# Fitting a nanobody to an Actinoplanes SH3 domain-containing protein

The target, an SH3 domain-containing protein from Actinoplanes (possibly just one domain of it): MRARTGAALAAITLATGGLVATTASPAAASCSHAHSFLDGYIGFISGTDAALRVGPHHTGTACRIVDRAYYGDAAQYHCYTSGSTYNGWSTWTWVYVPSLNKSGWVNDALLYGRGAVEEC

The starting binder, a 118-residue nanobody: QVQLVESGGGLVQAGGSLRLSCAASGSTSSIDVVGWYRQAPGKERELVAAILTSAGPTYYADSVKGRFTISRDNAKNTVYLQMNSLKPEDTAVYYCAAQEYRSGFKYWGQGTQVTVSS

Folding the sequences together gives this model.
Amino acid sequence: MRARTGAALAAITLATGGLVATTASPAAASCSHAHSFLDGYIGFISGTDAALRVGPHHTGTACRIVDRAYYGDAAQYHCYTSGSTYNGWSTWTWVYVPSLNKSGWVNDALLYGRGAVEEC
Amino acid sequence: QVQLVESGGGLVQAGGSLRLSCAASGSTSSIDVVGWYRQAPGKERELVAAILTSAGPTYYADSVKGRFTISRDNAKNTVYLQMNSLKPEDTAVYYCAAQEYRSGFKYWGQGTQVTVSS
């Protein structure tokens, strides 16, 4: 039997994993990630194009694309979190893109400076 | 450490032009973005324009698009803000700010006053 980390029980309120995962719409929850304005970094899109997503995953549970930004578009970086790996990067930044007047998760490989420095 | 010195502010009639300069000195190789901010009395400081120091991308606030142009001279470690077709609403203290790569730290100048009379 695998040892349980009792010290992490508050942080390990098992997402209603087993059977419960199927009843709580886990896909929507995994694409619903908290974010806050912890960083005020003015950055830019470095990739040819970058999807802004409702959550920090492009595969596995691929989170819906809200819009796309393109090379050189300005982006305000808010905070980062872990998500699916794209082009060697598993961190995603919540950004506001003024040219779109929209916000979303962008993989850090697609951001100058590799995104926000403060974790959400 | 990085020091930023703004210059070029002053009094100008509506419709006129000014050119602001932001001269950087010190350990400038770590700076990746320079921005111009402004703060009018009783208002929050707002980003006006920004430029990536290593490439061409620029940003402009909607209120200044088509009137203001940000540019850089890497040989002089200087970023400029050309302000044309000035309006009384552009009256503010203008600050440049430099963002340090991967540290999140931002250096600020002491500001230069721009006053646009009607």

The site centers on a target strand carrying Y41, I42 and F44, with Y71, G72, A74, P98 and Y112 nearby. The nanobody meets it with all three CDR loops and framework residue L47. Numbering runs sequentially along each chain and follows no antibody scheme.

Every structure and outcome here is computed, and none is measured in an assay. Each step makes one or more substitutions in the template, meaning the best design so far, and is compared with it.

## The CDR loops along the central strand

Step 1. Would I51L, Y59L and Y101K together make the nanobody bind less well than the template?

Result: Yes, far less well, by prediction. In the template's CDR2, I51 grazes target F44 and Y59 rests against target A74 and P98, while Y101 in CDR3 lies on target G113. The variant cannot be placed reliably. Losing two broad aromatic rings may be the trouble, but no single substitution can be blamed. The template stays.

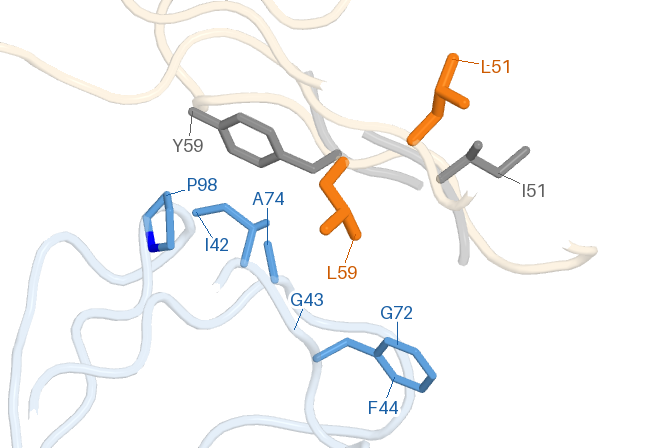
Binder Y59L and I51L near target F44, A74 and P98, with old side chains in gray, new ones in orange and target residues in blue. Each close-up shows one of several predicted models, with close polar atoms joined by dashes; only those that persist from model to model count as bonds in the text.

Step 2. Is R102L in CDR3 enhancing, neutral or detrimental for predicted affinity?

Result: Detrimental. The arginine brushes target Y41, G113, R114 and V117, whereas leucine keeps only the faint touch on V117. In this template, the longer polar side chain may help CDR3 reach the target's C-terminal loop, though such light contacts are thin evidence. R102 stays.

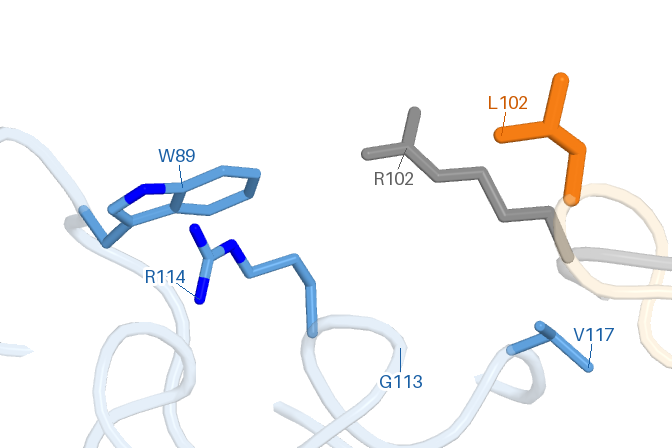
Binder R102L beside target W89, G113, R114 and V117.

Step 3. In which direction, if any, does T58G in CDR2 move binding?

Result: Sharply downward in the prediction. T58 only skims target F44 and G72, yet with glycine there is no dependable bound arrangement. Direct contacts explain little here. Threonine favors an extended backbone and glycine is very flexible, so T58 may steady its neighbors, P57 and Y59. It is retained.

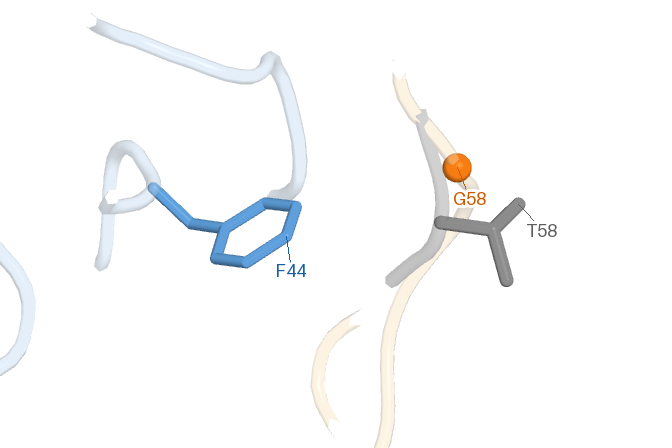
Binder T58G with target F44.

Step 4. What does A50P, at the start of CDR2, do to the strength of the complex?

Result: It is predicted to weaken it greatly. A50 sits just within reach of target I42 and F44, and the proline variant has no trustworthy docking. Proline lacks a backbone NH and restricts the chain, so it plausibly distorts the strand leading into CDR2. Alanine stays.

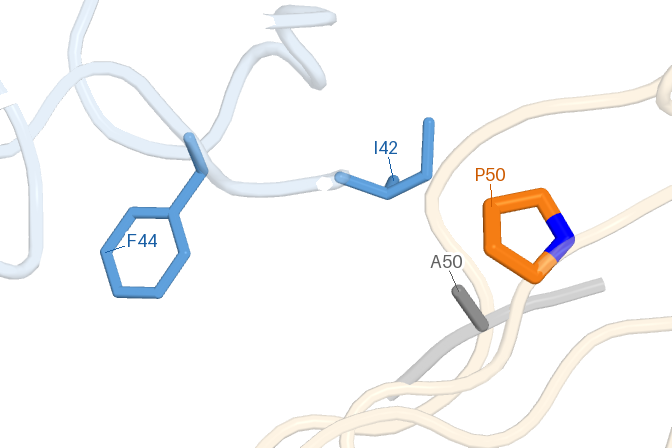
Binder A50P near target I42 and F44.

Step 5. Would D32N, V33Y and L52F together bind less well than the template?

Result: Yes, predicted binding is much poorer. In CDR1, D32 hydrogen-bonds to target Y41 and V33 leans on target F44, while L52 in CDR2 contacts both F44 and Y112. The variant's position on the target is uncertain. Two new rings could crowd F44, and removing the aspartate's charge could also matter, but the effects cannot be separated. None is kept.

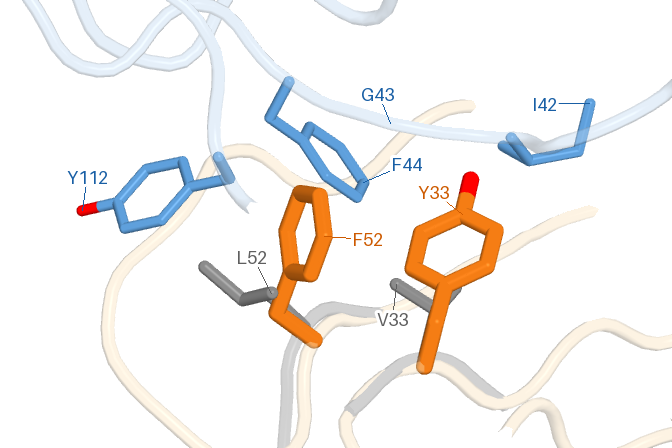
Binder L52F and V33Y, with the variant laid onto the earlier design's pose, beside target I42, G43, F44 and Y112.

## The flanks of the site, near D39 and Y112

Step 6. How does G104H in CDR3 classify for predicted affinity: enhancing, neutral or detrimental?

Result: Enhancing. Glycine has no side chain and makes only glancing contact with target Y41 and V117. Histidine hydrogen-bonds to target D39 and nestles against D39, Y41, A116 and V117. Its ring offers both a flat surface and polar nitrogens, which seems to suit a spot where an acid lies beside aromatic and aliphatic residues. G104H joins the template.

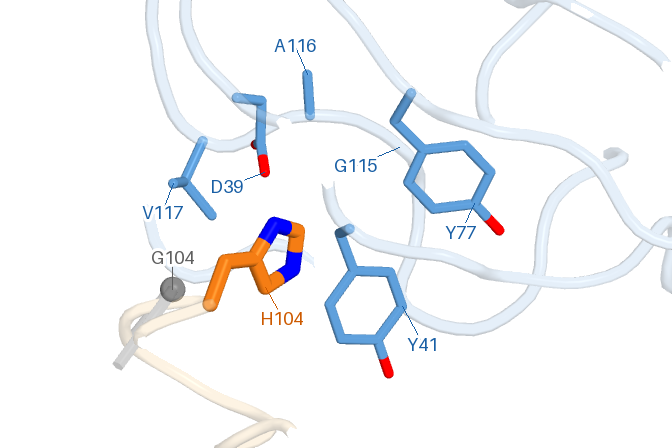
Binder G104H among target D39, Y41, Y77, G115, A116 and V117.

Step 7. Which way, if at all, does binding move with P57L in CDR2?

Result: Upward, with binding predicted to improve. In the current template, proline contacts target F44 and G72. Leucine keeps both and extends to Y71 and Y112, and binder Y59 now meets F44 as well. A flexible, branched hydrocarbon appears to fill the space among these aromatic rings better than compact proline. P57L is carried forward.

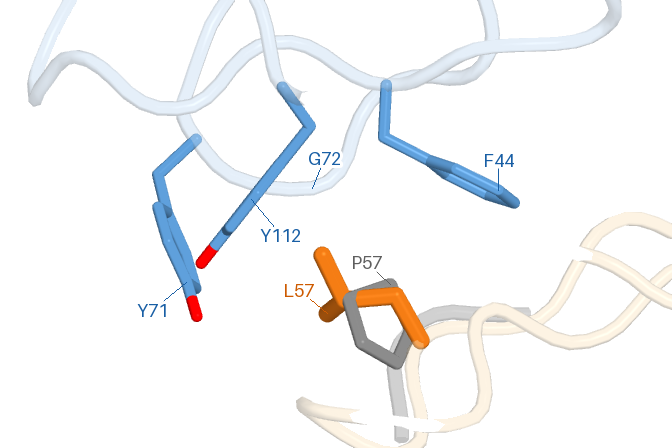
Binder P57L among target F44, Y71, G72 and Y112.

Step 8. What do T53V, A55P and Y101R together do to the strength of the complex?

Result: They strengthen it, by prediction. In CDR2, position 53 has no consistent target contact before or after. A55 merely grazes target Y71 and Y112, but P55 settles against Y112, a common pairing of proline with an aromatic ring.

In CDR3, R101 gives up the tyrosine's contact with target G113, and R102 loses its hydrogen bonds to the backbone of target G113, R114 and G115. Meanwhile H104 regains its hydrogen bond to D39 and its contacts with Y41 and A116, which had lapsed in the previous template. The credit belongs to the set, and all three substitutions are carried forward.

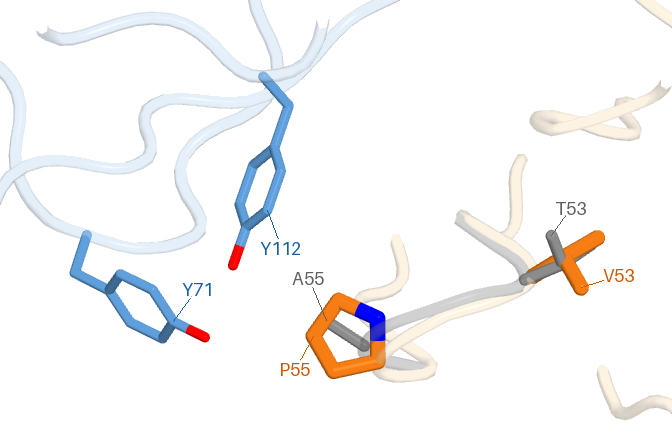
Binder A55P and T53V with target Y71 and Y112.

## The base of CDR2 and the span of CDR3

Step 9. Would the L57T variant bind less well than the template?

Result: Yes, the predicted loss is large. Threonine still touches target F44 and G72 but falls short of Y71 and Y112. Binder P55 also leaves Y112, and Y59 leaves F44. Binder D32 gains contact and a hydrogen bond with Y112, evidently without compensating. Threonine is probably too short and polar for this hollow, so L57 stays.

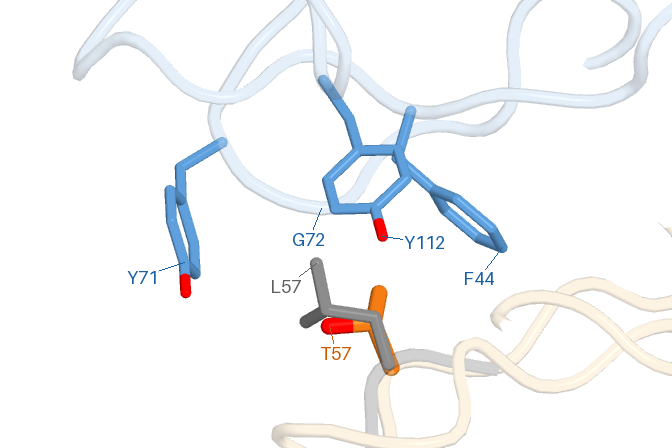
Binder L57T among target F44, Y71, G72 and Y112.

Step 10. Is A50G enhancing, neutral or detrimental for modelled affinity?

Result: Detrimental. Without its methyl group, position 50 loses its light touch on target I42 and F44. Taken with the proline result, this suggests that the position needs both a small side chain and an ordinary strand backbone, neither kinked nor loosened. A50 remains.

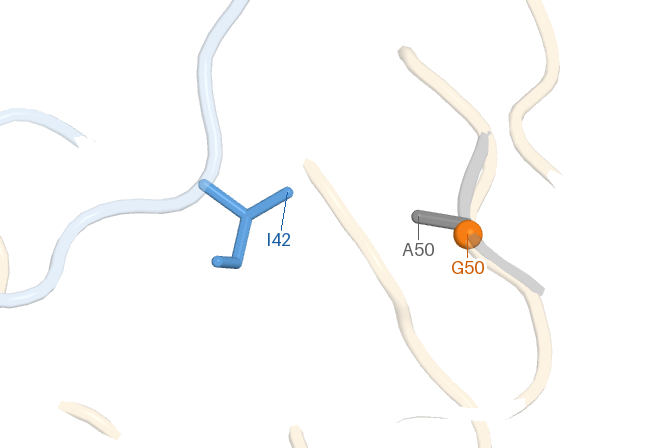
Binder A50G beside target I42.

Step 11. Does R102V shift binding upward, downward or neither?

Result: Neither, as predicted binding is about the same. Arginine and valine both just brush target V117. Leucine was costly here in step 2, but R102 has since lost its other contacts, so there may be less to give up. The template and the replacement both differ, which leaves that explanation tentative. The template keeps R102.

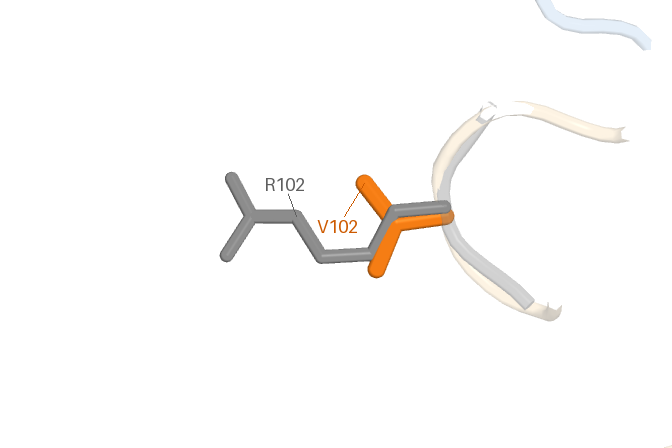
Binder R102V, with no target residue close enough to be drawn.

Step 12. What does Q99M in CDR3 do to the strength of the complex?

Result: It weakens the modelled complex. Glutamine lies against target Y41 and I42 and hydrogen-bonds to the I42 backbone. Methionine, of similar length, preserves the packing but not the bond, and binder V33 trades contact with F44 for Y41. The amide likely matters because it satisfies a backbone group on the target strand. Q99 stays.

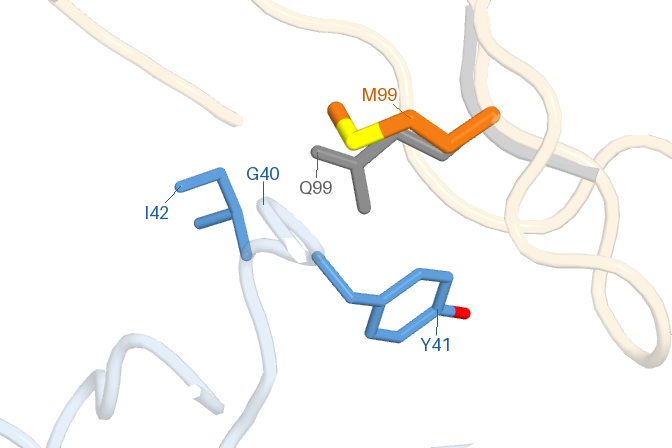
Binder Q99M against target G40, Y41 and I42.

## The aromatic patch around F44

Step 13. Would the L57W variant bind less well than the template?

Result: Yes, it is expected to bind far less well. Tryptophan contacts target F44, Y71 and G72 and reaches S46, but misses Y112, and the nanobody shifts on the target. Binder V33 and Y59 come off F44, and P55 comes off Y112. D32 picks up Y112, including a hydrogen bond, and H104 reaches target E118. The large ring seems to fit only by displacing its neighbors, and it is not adopted.

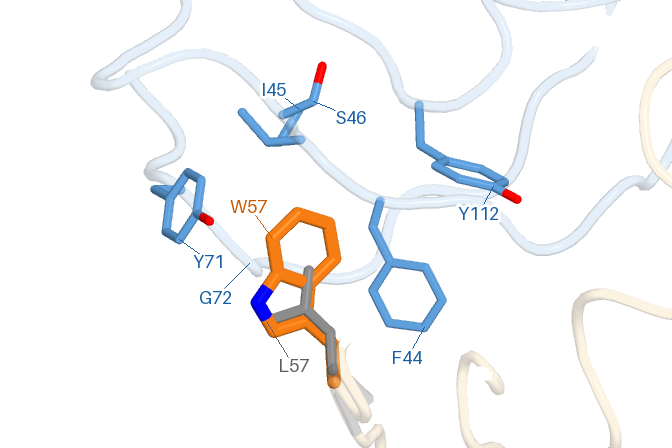
Binder L57W among target F44, I45, S46, Y71, G72 and Y112.

Step 14. Classify V33F in CDR1 for predicted affinity: enhancing, neutral or detrimental?

Result: Strongly detrimental. Valine rests on target F44, while phenylalanine leaves the nanobody without a reliable placement. There is probably no room for a ring here. That also fits the V33Y-containing variant of step 5, without proving that tyrosine caused that loss. V33 stays.

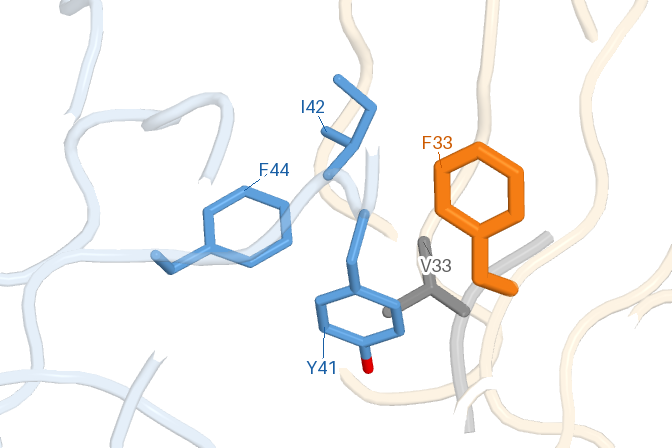
Binder V33F near target Y41, I42 and F44.

Step 15. In which direction, if any, does L57D take binding?

Result: Steeply downward, by prediction. Leucine's contacts with target F44, Y71, G72 and Y112 give way to a complex that cannot be modelled with confidence. Aspartate branches much as leucine does, but burying its charge among aromatic rings would likely mean shedding water with no opposite charge in return. The template is unchanged.

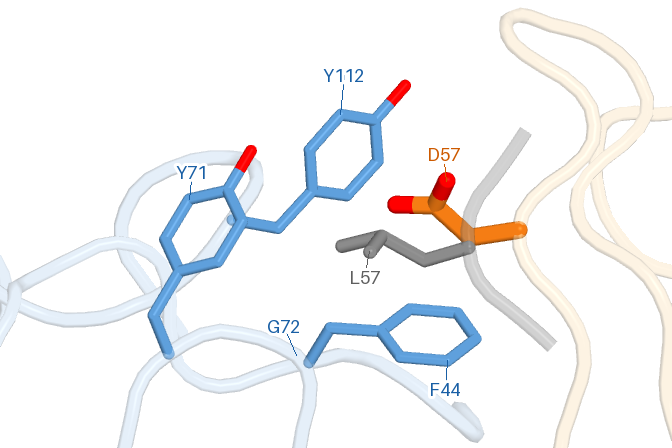
Binder L57D among target F44, Y71, G72 and Y112.

Step 16. What do L57Y, T58W and H104V together do to the strength of the complex?

Result: They weaken it greatly in the model. Y57 contacts target F44, Y71 and G72 and hydrogen-bonds to Y71, but loses Y112. W58 skims F44 and no longer G72. V104 touches target D39 and E118, giving up histidine's hydrogen bond and its contacts with Y41, A116 and V117.

The nanobody shifts, with P55 leaving Y112, Y59 leaving F44, and D32 contacting and hydrogen-bonding to Y112. Both flanks are disturbed at once, so the loss cannot be assigned to one substitution. None is kept.

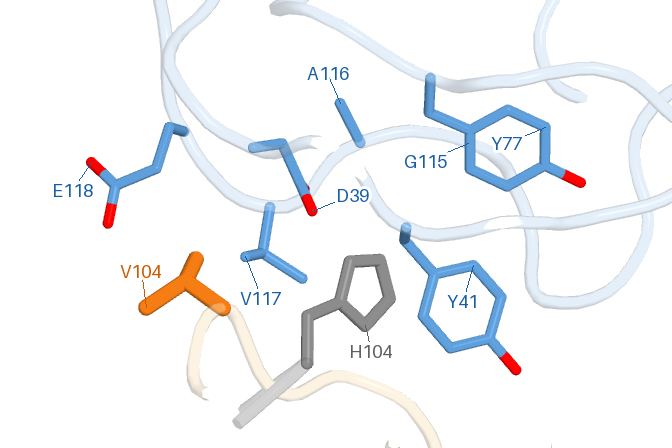
Binder H104V among target D39, Y41, Y77, G115, A116, V117 and E118.

Step 17. Would the L57F variant bind less well than the template?

Result: Yes, predicted binding is weaker, though the drop is smaller than with tryptophan. Phenylalanine holds target F44, Y71 and G72 but misses Y112. Again binder P55 loses Y112 and Y59 loses F44. Hydrophobicity alone seems insufficient, since a flat ring does not reproduce leucine's fit. L57 stays.

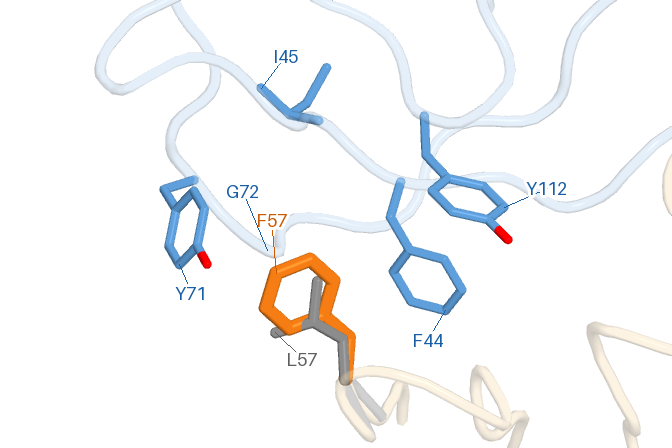
Binder L57F among target F44, I45, Y71, G72 and Y112.

## The whole interface

The best design is the template produced in step 8: QVQLVESGGGLVQAGGSLRLSCAASGSTSSIDVVGWYRQAPGKERELVAAILVSPGLTYYADSVKGRFTISRDNAKNTVYLQMNSLKPEDTAVYYCAAQERRSHFKYWGQGTQVTVSS

It carries T53V, A55P, P57L, Y101R and G104H. Its modelled interface is confident, and it is predicted to bind far better than the starting nanobody.

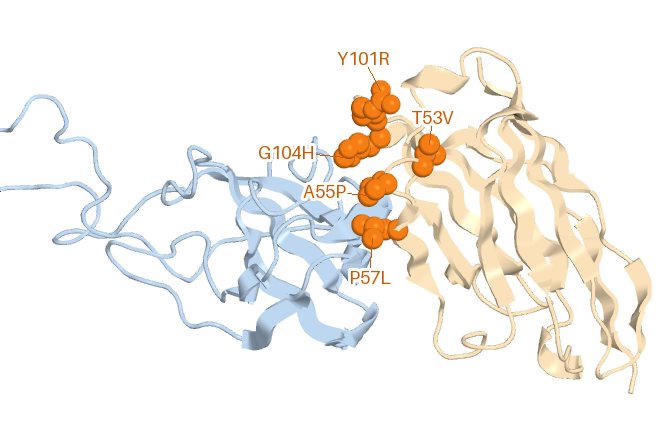
The final complex, with the target in pale blue, the binder in pale orange and side chains that differ from the start as orange spheres.

The predictions favor close, well-sized packing around target F44, supplied by binder V33, L52, L57 and Y59, with L47 covering target I42. Leucine is the preferred residue among those tried at 57, where it spans F44, Y71, G72 and Y112. P55 adds contact with Y112, although its benefit is seen only as part of a set.

Along the rest of the site, they favor side chains that both pack and hydrogen-bond: Q99 to the target's I42 backbone, and H104 to D39 while lying against Y41, A116 and V117. Binder D32 bonds to Y41 and K106 to the G40 backbone, though neither is tested alone. Position 102 tolerates valine in the final template.

The predictions argue against rings at 33 or 57, short polar or charged residues at 57, and losing the amide at 99. They also disfavor glycine or proline at 50 and glycine at 58, positions that hardly meet the target but may hold CDR2 in shape.